# Fitting a nanobody to an acidic, partly greasy surface

A protein surface that mixes carboxylates with exposed hydrocarbon poses a chemical problem: a binder has to cover the greasy parts without leaving the neighboring charges short of water or partners. The target here, SH3 domain-binding glutamic acid-rich-like protein 3 isoform X2 from Elasmobranchii (sharks and rays), presented such a surface, built mostly from helices.

Target sequence, possibly one domain of the protein: MCPLSLSLSPSPHSWLVKSQQSEVTRVMDSKGIKYEMIDIAQNNSLKEEMRTKSGNPNALPPQIFNGEQHCGGYEDFVEAVETSDVRKFLKLD

Starting nanobody (VHH): QVQLVESGGGSVQPGESLRLSCQASGRNGRLMVMAWYRQAPGKQRELVARIMRLGLEEYGDSAWGRFTISRDNTRNTVYLQMTSLNVEDTAVYYCNGEKPVSDYSPELDDYWGRGTQVTVSS

Backbone model:
């Protein structure tokens, strides 16, 4: 089973990023979906890895991965929730 | 591309309640953030409340404990339930909606309604 990871910044300057991260974690937790949090504020290599794996040098958290595969960012996650496709979005099925 | 239309404003006495509604119309009316702002005469516009697409709420200082924001995503509508109104709540209330330009940008596209008047007077 490939582990899910969520790249985020625990104390972002942007209220939008803070709110988006909180919505993702709250929904994931409420659905009982396990994931590893990757705190990209720990060092630049984690932030660069997030951007490289997402294919966007300007990517902002939150970003969701299944192993090396990019699942998507906040807007992709919201769409998956609204269409009840979360497990497919996370590449679990 | 998105139009926001407020309704539910009016005149009430102190202590009464009002419920504001704002409906987003258009193909891209699925806004990530919807909010209520207000502006009293001679004052700057201030945040009353905002709500994210999946329901995370944030309240401005003036609304704490008295106002409740909610949204119905199937109708692309945001509501503001206001209780225990007082004279200082008299203002034009504006609906605001925002969406990020992309997941990879902090830039926002935002939209504003024309506003609805709330008047609290005895």
């Amino acid at each position: 089973m490939c582990p899910l990871s969520l790249s985020l910044s625990p104390s972002p300057h942007s209220w939008l990023v803070k709110s988006q991260q909180s919505e993702v974690t709250r929904v994931m937790d409420s659905k009982g979906i396990k994931y590893e949090m990757i705190d990209i504020a720990q060092n630049n290599s984690l932030k660069e890895e997030m951007r490289t794996k997402s294919g966007n040098p300007n990517a902002l958290p939150p970003q969701i991965f299944n192993g090396e595969q990019h699942c998507g960012g906040y807007e992709d996650f919201v769409e998956a929730v609204e269409t009840s496709d979360v497990r497919k979005f996370l590449k679990l099925d | 591309q998105v139009q926001l239309v407020e309704s539910g404003g009016g005149s009430v006495q102190p202590g009464e309640s009002l419920r504001l509604s704002c409906q987003a119309s258009g193909r891209n009316g699925r806004l990530m953030v919807m909010a209520w702002y207000r502006q009293a005469p001679g004052k700057q516009r201030e945040l009353v409340a905002r709500i994210m697409r999946l329901g995370l709420e944030e309240y401005g200082d003036s609304a704490w404990g008295r106002f409740t924001i909610s949204r119905d995503n199937t109708r692309n509508t945001v509501y503001l339930q206001m209780t225990s109104l007082n004279v200082e709540d008299t203002a034009v209330y504006y609906c605001n909606g925002e969406k990020p330009v992309s997941d990879y940008s902090p830039e926002l596209d935002d939209y504003w309604g024309r506003g609805t008047q709330v008047t609290v007077s005895s």

All structures and binding outcomes below were computed, and none was measured. Each mutant was made from and compared with the reference, the best design up to that point. Numbering runs sequentially along each chain and follows no antibody scheme.

## CDR2 and the helical face

The first mutant combined R30K, R53Y, L54R and E58L. R30, in the binder's CDR1 loop, had formed salt bridges with target E79 and E82. In CDR2, R53 had paired with target E82 and leaned on V78, while E58 grazed target W15. Binder L54 had nestled against target E23, F77, V78 and V81, its backbone hydrogen bonded to E23 and R26.

The mutant scored far below the reference and had no reliably predicted pose. Lost charge pairing or lost hydrophobic packing could have been responsible.

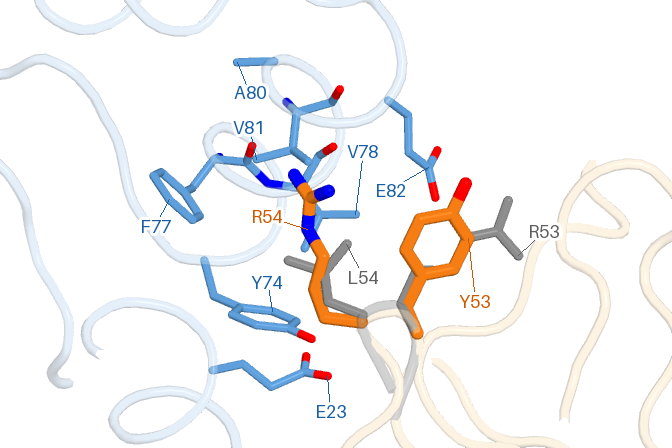
L54R and R53Y overlaid on the earlier pose near target E23, V78, V81 and E82, with old side chains gray, new ones orange and target residues blue. These views use one predicted model apiece and draw its polar contacts as dashes; the text counts only contacts that most of the models share.

L54G, made alone, removed the leucine side chain from target F77, V78 and V81. Predicted affinity fell steeply, and the binder could not be placed with confidence. Leucine probably anchored the loop on this hydrophobic patch, and glycine may also have loosened the backbone.

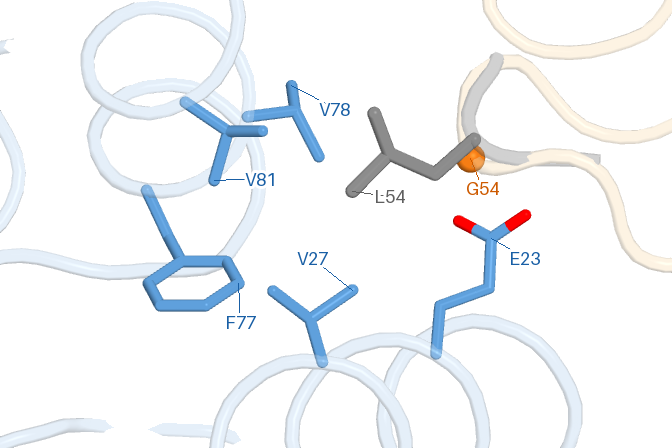
L54G beside target E23, F77, V78 and V81.

## CDR3 and the edge of the site

L108F put an aromatic ring in place of a CDR3 leucine that rested on target L16. The ranking was essentially unchanged. Phenylalanine made no lasting contact, suggesting that the leucine's packing had contributed little.

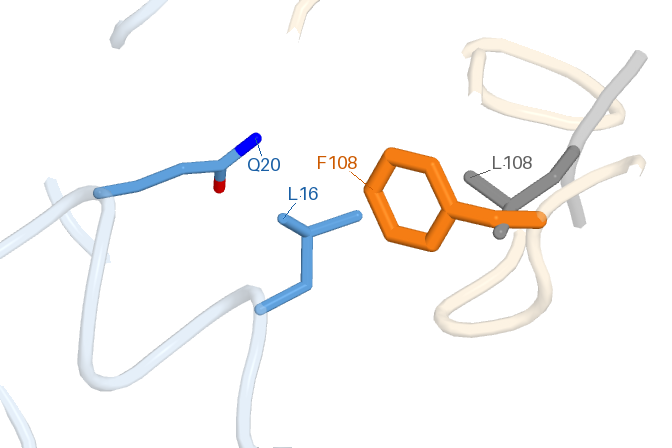
L108F near target L16 and Q20.

P100A replaced a proline that only brushed target Q20 and E75. This mutant came out level with the reference. Alanine had no consistent partner, and the proline ring seemed dispensable in this setting.

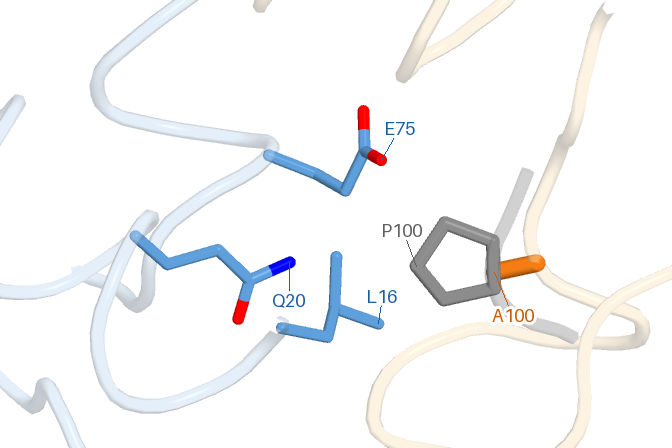
P100A with target L16, Q20 and E75.

D103K reversed the charge of an aspartate lying close to another, target D76. Predicted affinity rose, and this mutant replaced the starting design as the reference. The lysine only skimmed target E75 and D76, while binder P100 settled against E75. With no salt bridge evident at the lysine, relief of charge repulsion was the likeliest explanation.

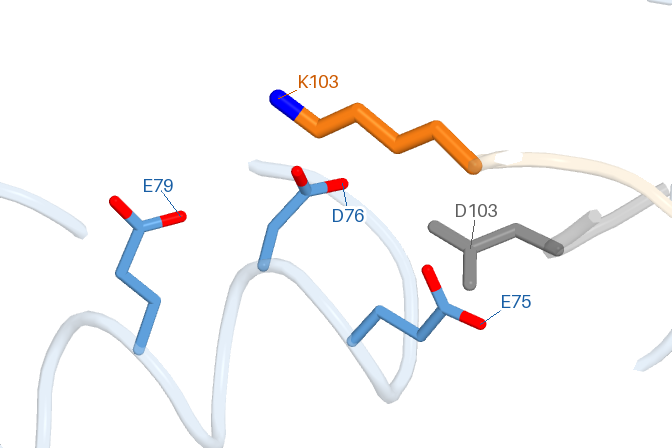
D103K near target E75, D76 and E79, with the old binder overlaid on the new pose.

## Around target E23 and W15

L56V shortened a CDR2 side chain that lay across target S19, E23 and R26, at a position whose backbone hydrogen bonded to E23. It ranked higher and was carried forward with D103K.

Valine kept the hydrogen bond and the packing against target S19 and E23, but not R26. Elsewhere, binder K103 gained a salt bridge to target D76, and binder L54 lost contact with target F77. The compact, branched side chain may have let the binder seat a little differently.

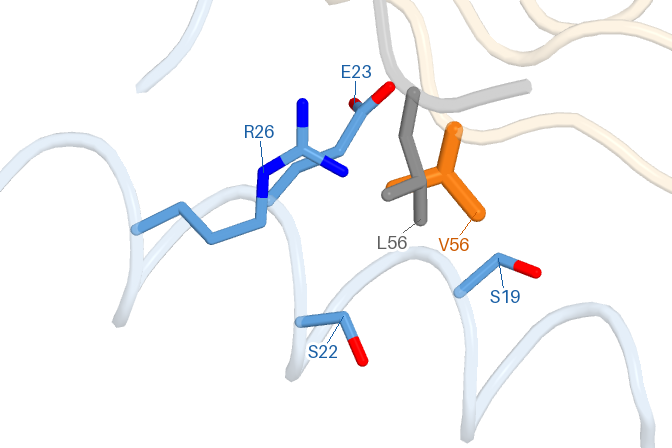
L56V against target S19, S22, E23 and R26.

R30M, G55A, P100G and P106A came together. Binder R30 had paired with target E82, and the G55 backbone had bonded to target E23. P100 had rested on target E75, and P106 had lightly touched target L60.

The mutant came out far behind in the prediction. A55 kept the backbone bond and binder R53 added packing on target E82, but M30 and A106 had no stable contacts and G100 barely reached target E75. The lost salt bridge and a floppier CDR3 were both plausible causes.

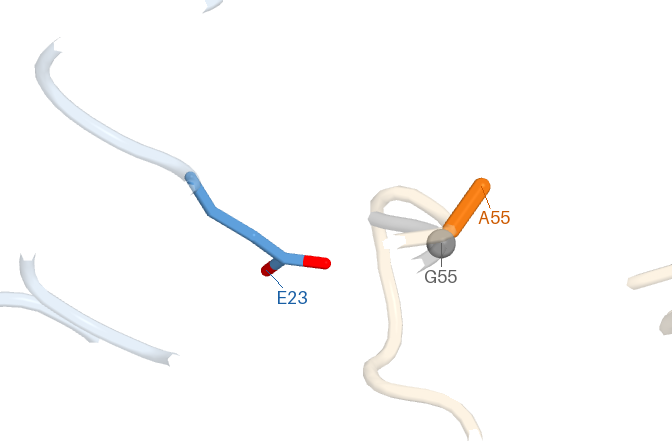
G55A beside target E23.

Another mutant carried R30W, M52A, L54E and K103R. Binder R30 and K103 had bridged to target E82 and D76, respectively. M52 had spread over target W15, L16, S19, Q20, E23 and Y74, and L54 had covered target E23, V78 and V81.

It ranked far lower, with no dependable pose. Glutamate at position 54 was a natural suspect, since it would bring a negative charge to hydrocarbon beside target E23, but its effect was not isolated.

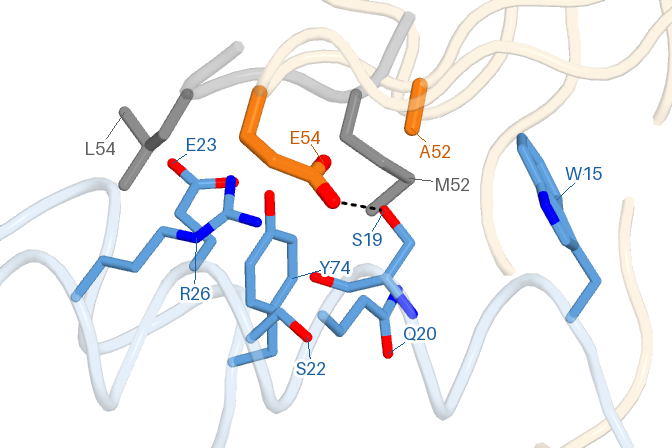
L54E and M52A with target W15, S19, E23, R26 and Y74.

E57T altered a CDR2 residue with no regular target partner. Predicted affinity held about steady. Threonine made only glancing contact with target W15, apparently too little to matter.

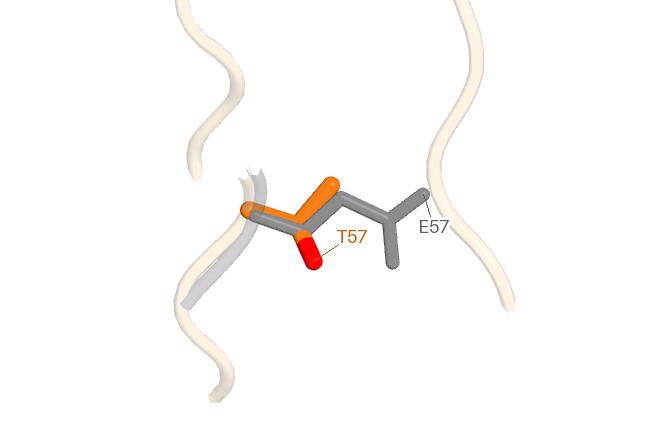
E57T, with no target residue close enough to be drawn.

L54R, this time alone, exchanged the leucine on target E23, V78 and V81 for arginine. The mutant scored far below the reference, and its placement was uncertain. Even on this acidic target, a positive charge could not stand in for leucine. Together with L54G, this pointed to a need for nonpolar bulk here.

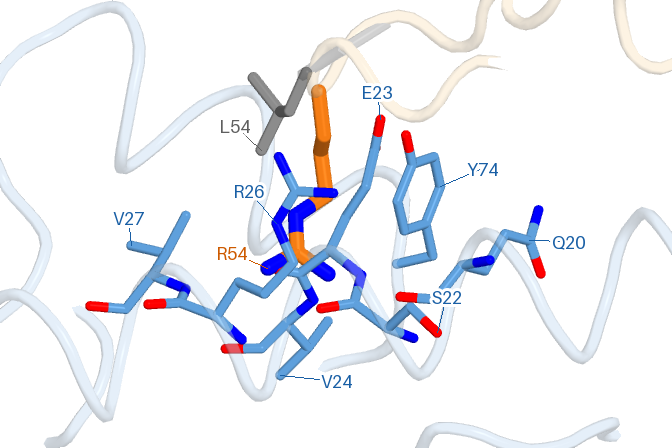
L54R overlaid on the earlier pose, near target E23, R26, V27 and Y74.

V33Y, R50N, M52Y and R53Y changed three binder residues that touched target W15, along with the arginine that met target V78 and E82. Predicted affinity dropped sharply, and no convincing pose emerged. Three tyrosines may have crowded the interface, and removing two arginines may have weakened attraction to the acidic surface.

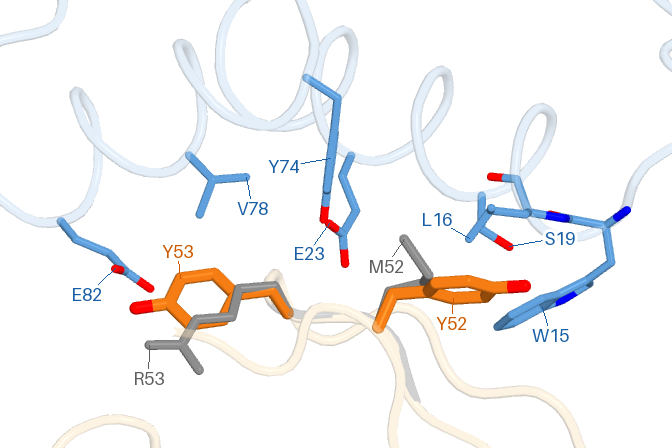
M52Y and R53Y overlaid on the earlier pose, near target W15, Y74, V78 and E82.

V56G stripped away the side chain that sat on target S19 and E23. It ranked far below the reference. The backbone bond to E23 survived and binder L54 regained target F77, but the packing at position 56 vanished. Across leucine, valine and glycine, a compact hydrophobic side chain seemed to fit best, perhaps also by steadying the loop.

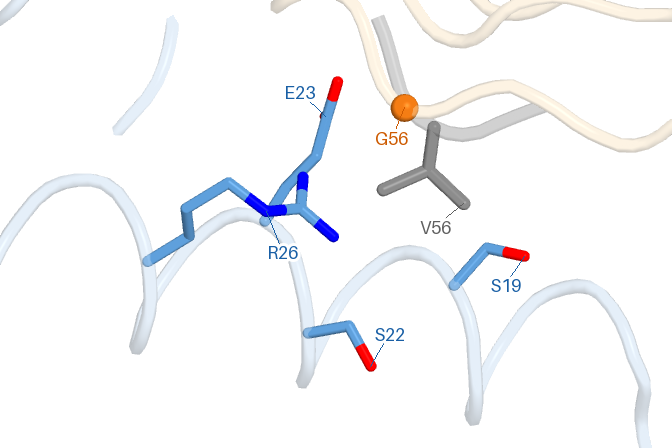
V56G with target S19, S22, E23 and R26.

## The loops around target Y74 and E75

M32L, M52G, R53L and Y104D spanned all three loops. Binder M32 had touched target L16, Y74 and E75, and M52 the broad patch around target W15. R53 had engaged target V78 and E82, while Y104 brushed target N56 and D76.

The mutant came out behind in the prediction. L32 lost target Y74, G52 made only faint contacts, and L53 lay on target Y74 and V78 without a salt bridge. D104 grazed target N56 and E75. Binder L54 and P100 also lost their packing on target V81 and E75, respectively. Thinner packing and a poorer charge match probably shared the blame.

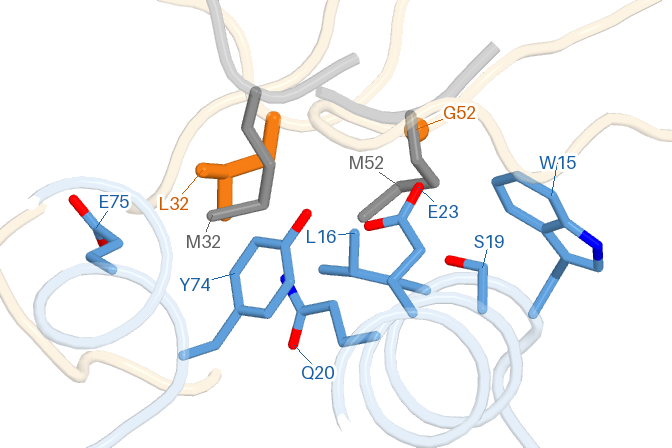
M52G and M32L near target W15, L16, E23, Y74 and E75.

D109Y replaced a CDR3 aspartate that made no persistent contact. The mutant scored about the same as the reference, and tyrosine found no partner either. Removing a negative charge seemed to offer little away from the target's own acids.

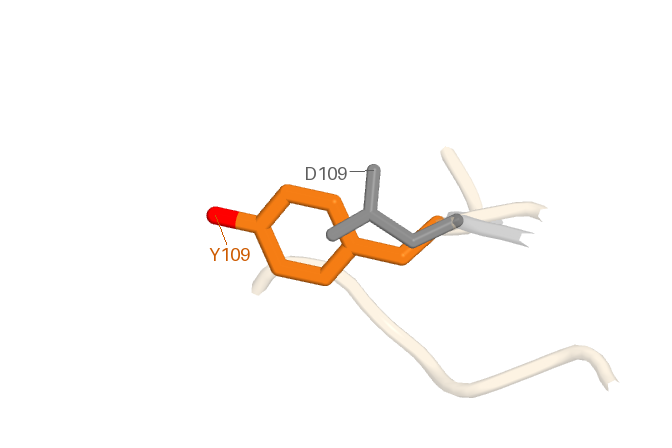
D109Y, with no target residue near enough to show.

L54T, P100G, Y104T and L108Q were tried as a set. Binder L54 had packed against target E23, V78 and V81, P100 against target E75, and L108 against target L16, while Y104 skirted target N56 and D76.

Predicted affinity fell a long way, leaving no trustworthy pose. A smaller, more polar residue at position 54 fitted the earlier pattern, though the CDR3 substitutions could have contributed.

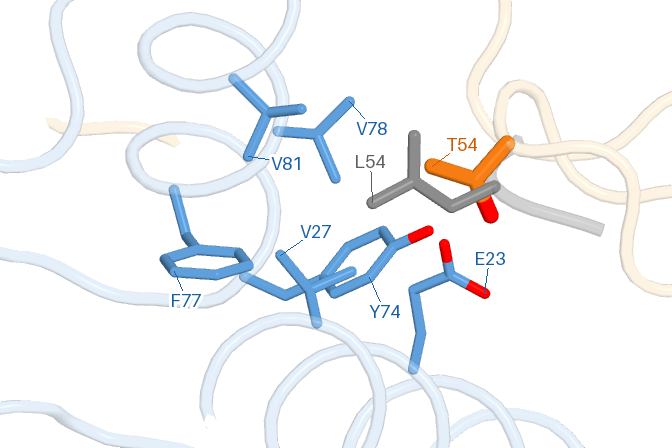
L54T beside target E23, F77, V78 and V81.

M32L and M52A were then combined with E98L and P100R. Binder M32 had lain on target L16, Y74 and E75, and M52 on the patch around target W15. E98 had no steady partner, and P100 had rested on target E75.

This mutant scored above the reference and replaced it. R100 formed a salt bridge with target E75, L32 kept the methionine's partners, A52 retained only target W15, and L98 made no lasting contact. The new charge pair and the removal of an acid were plausible gains, but no single substitution could be credited. Methionine's broad reach at position 52 was evidently not essential in this combination.

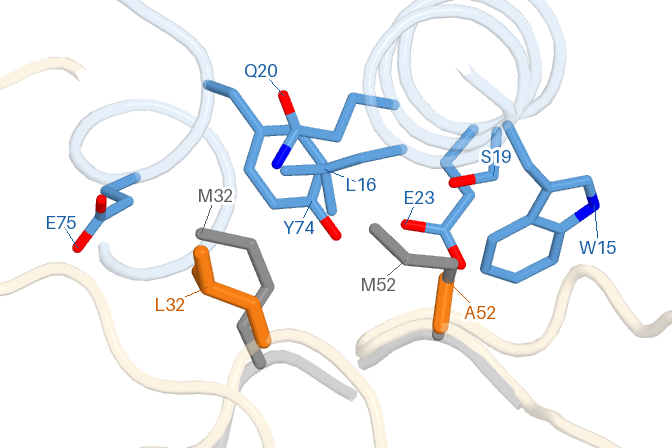
M52A and M32L near target W15, L16, Y74 and E75.

## The whole interface

The best design carried M32L, M52A, L56V, E98L, P100R and D103K. It ranked far higher than the starting nanobody, and its interface was predicted with confidence.

Final sequence: QVQLVESGGGSVQPGESLRLSCQASGRNGRLLVMAWYRQAPGKQRELVARIARLGVEEYGDSAWGRFTISRDNTRNTVYLQMTSLNVEDTAVYYCNGLKRVSKYSPELDDYWGRGTQVTVSS

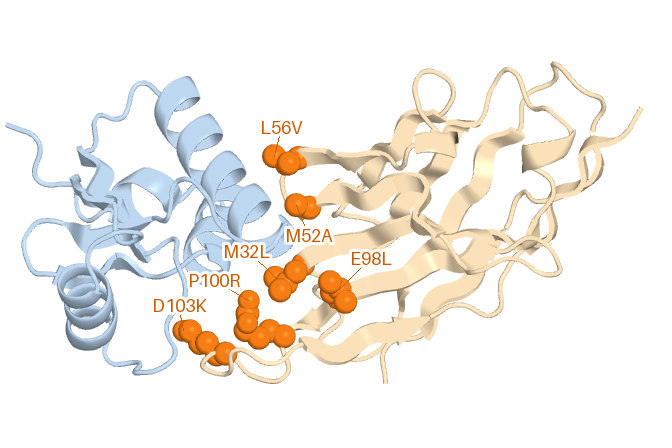
The final complex, with the target pale blue, the binder pale orange and side chains that differ from the start as orange spheres.

The predictions favored a hydrophobic CDR2 anchor: leucine at binder position 54 against target V78 and V81, valine at 56 against target S19 and E23, and backbone hydrogen bonds from positions 54 to 56 to target E23. In the best design, binder V33, R50, A52 and E58 surrounded target W15, while binder L32 covered target L16 and Y74.

They also favored positive side chains facing the target's acids, with binder R30 and R53 at target E82, R100 at target E75, and K103 at target D76. Of these, only K103 was supported by a single substitution. The clearest things to avoid were glycine or arginine at 54, glycine at 56 and aspartate at 103. Combined mutants argued more tentatively against other polar residues at 54, bulky rings around target W15, and giving up the arginines that paired with target E82.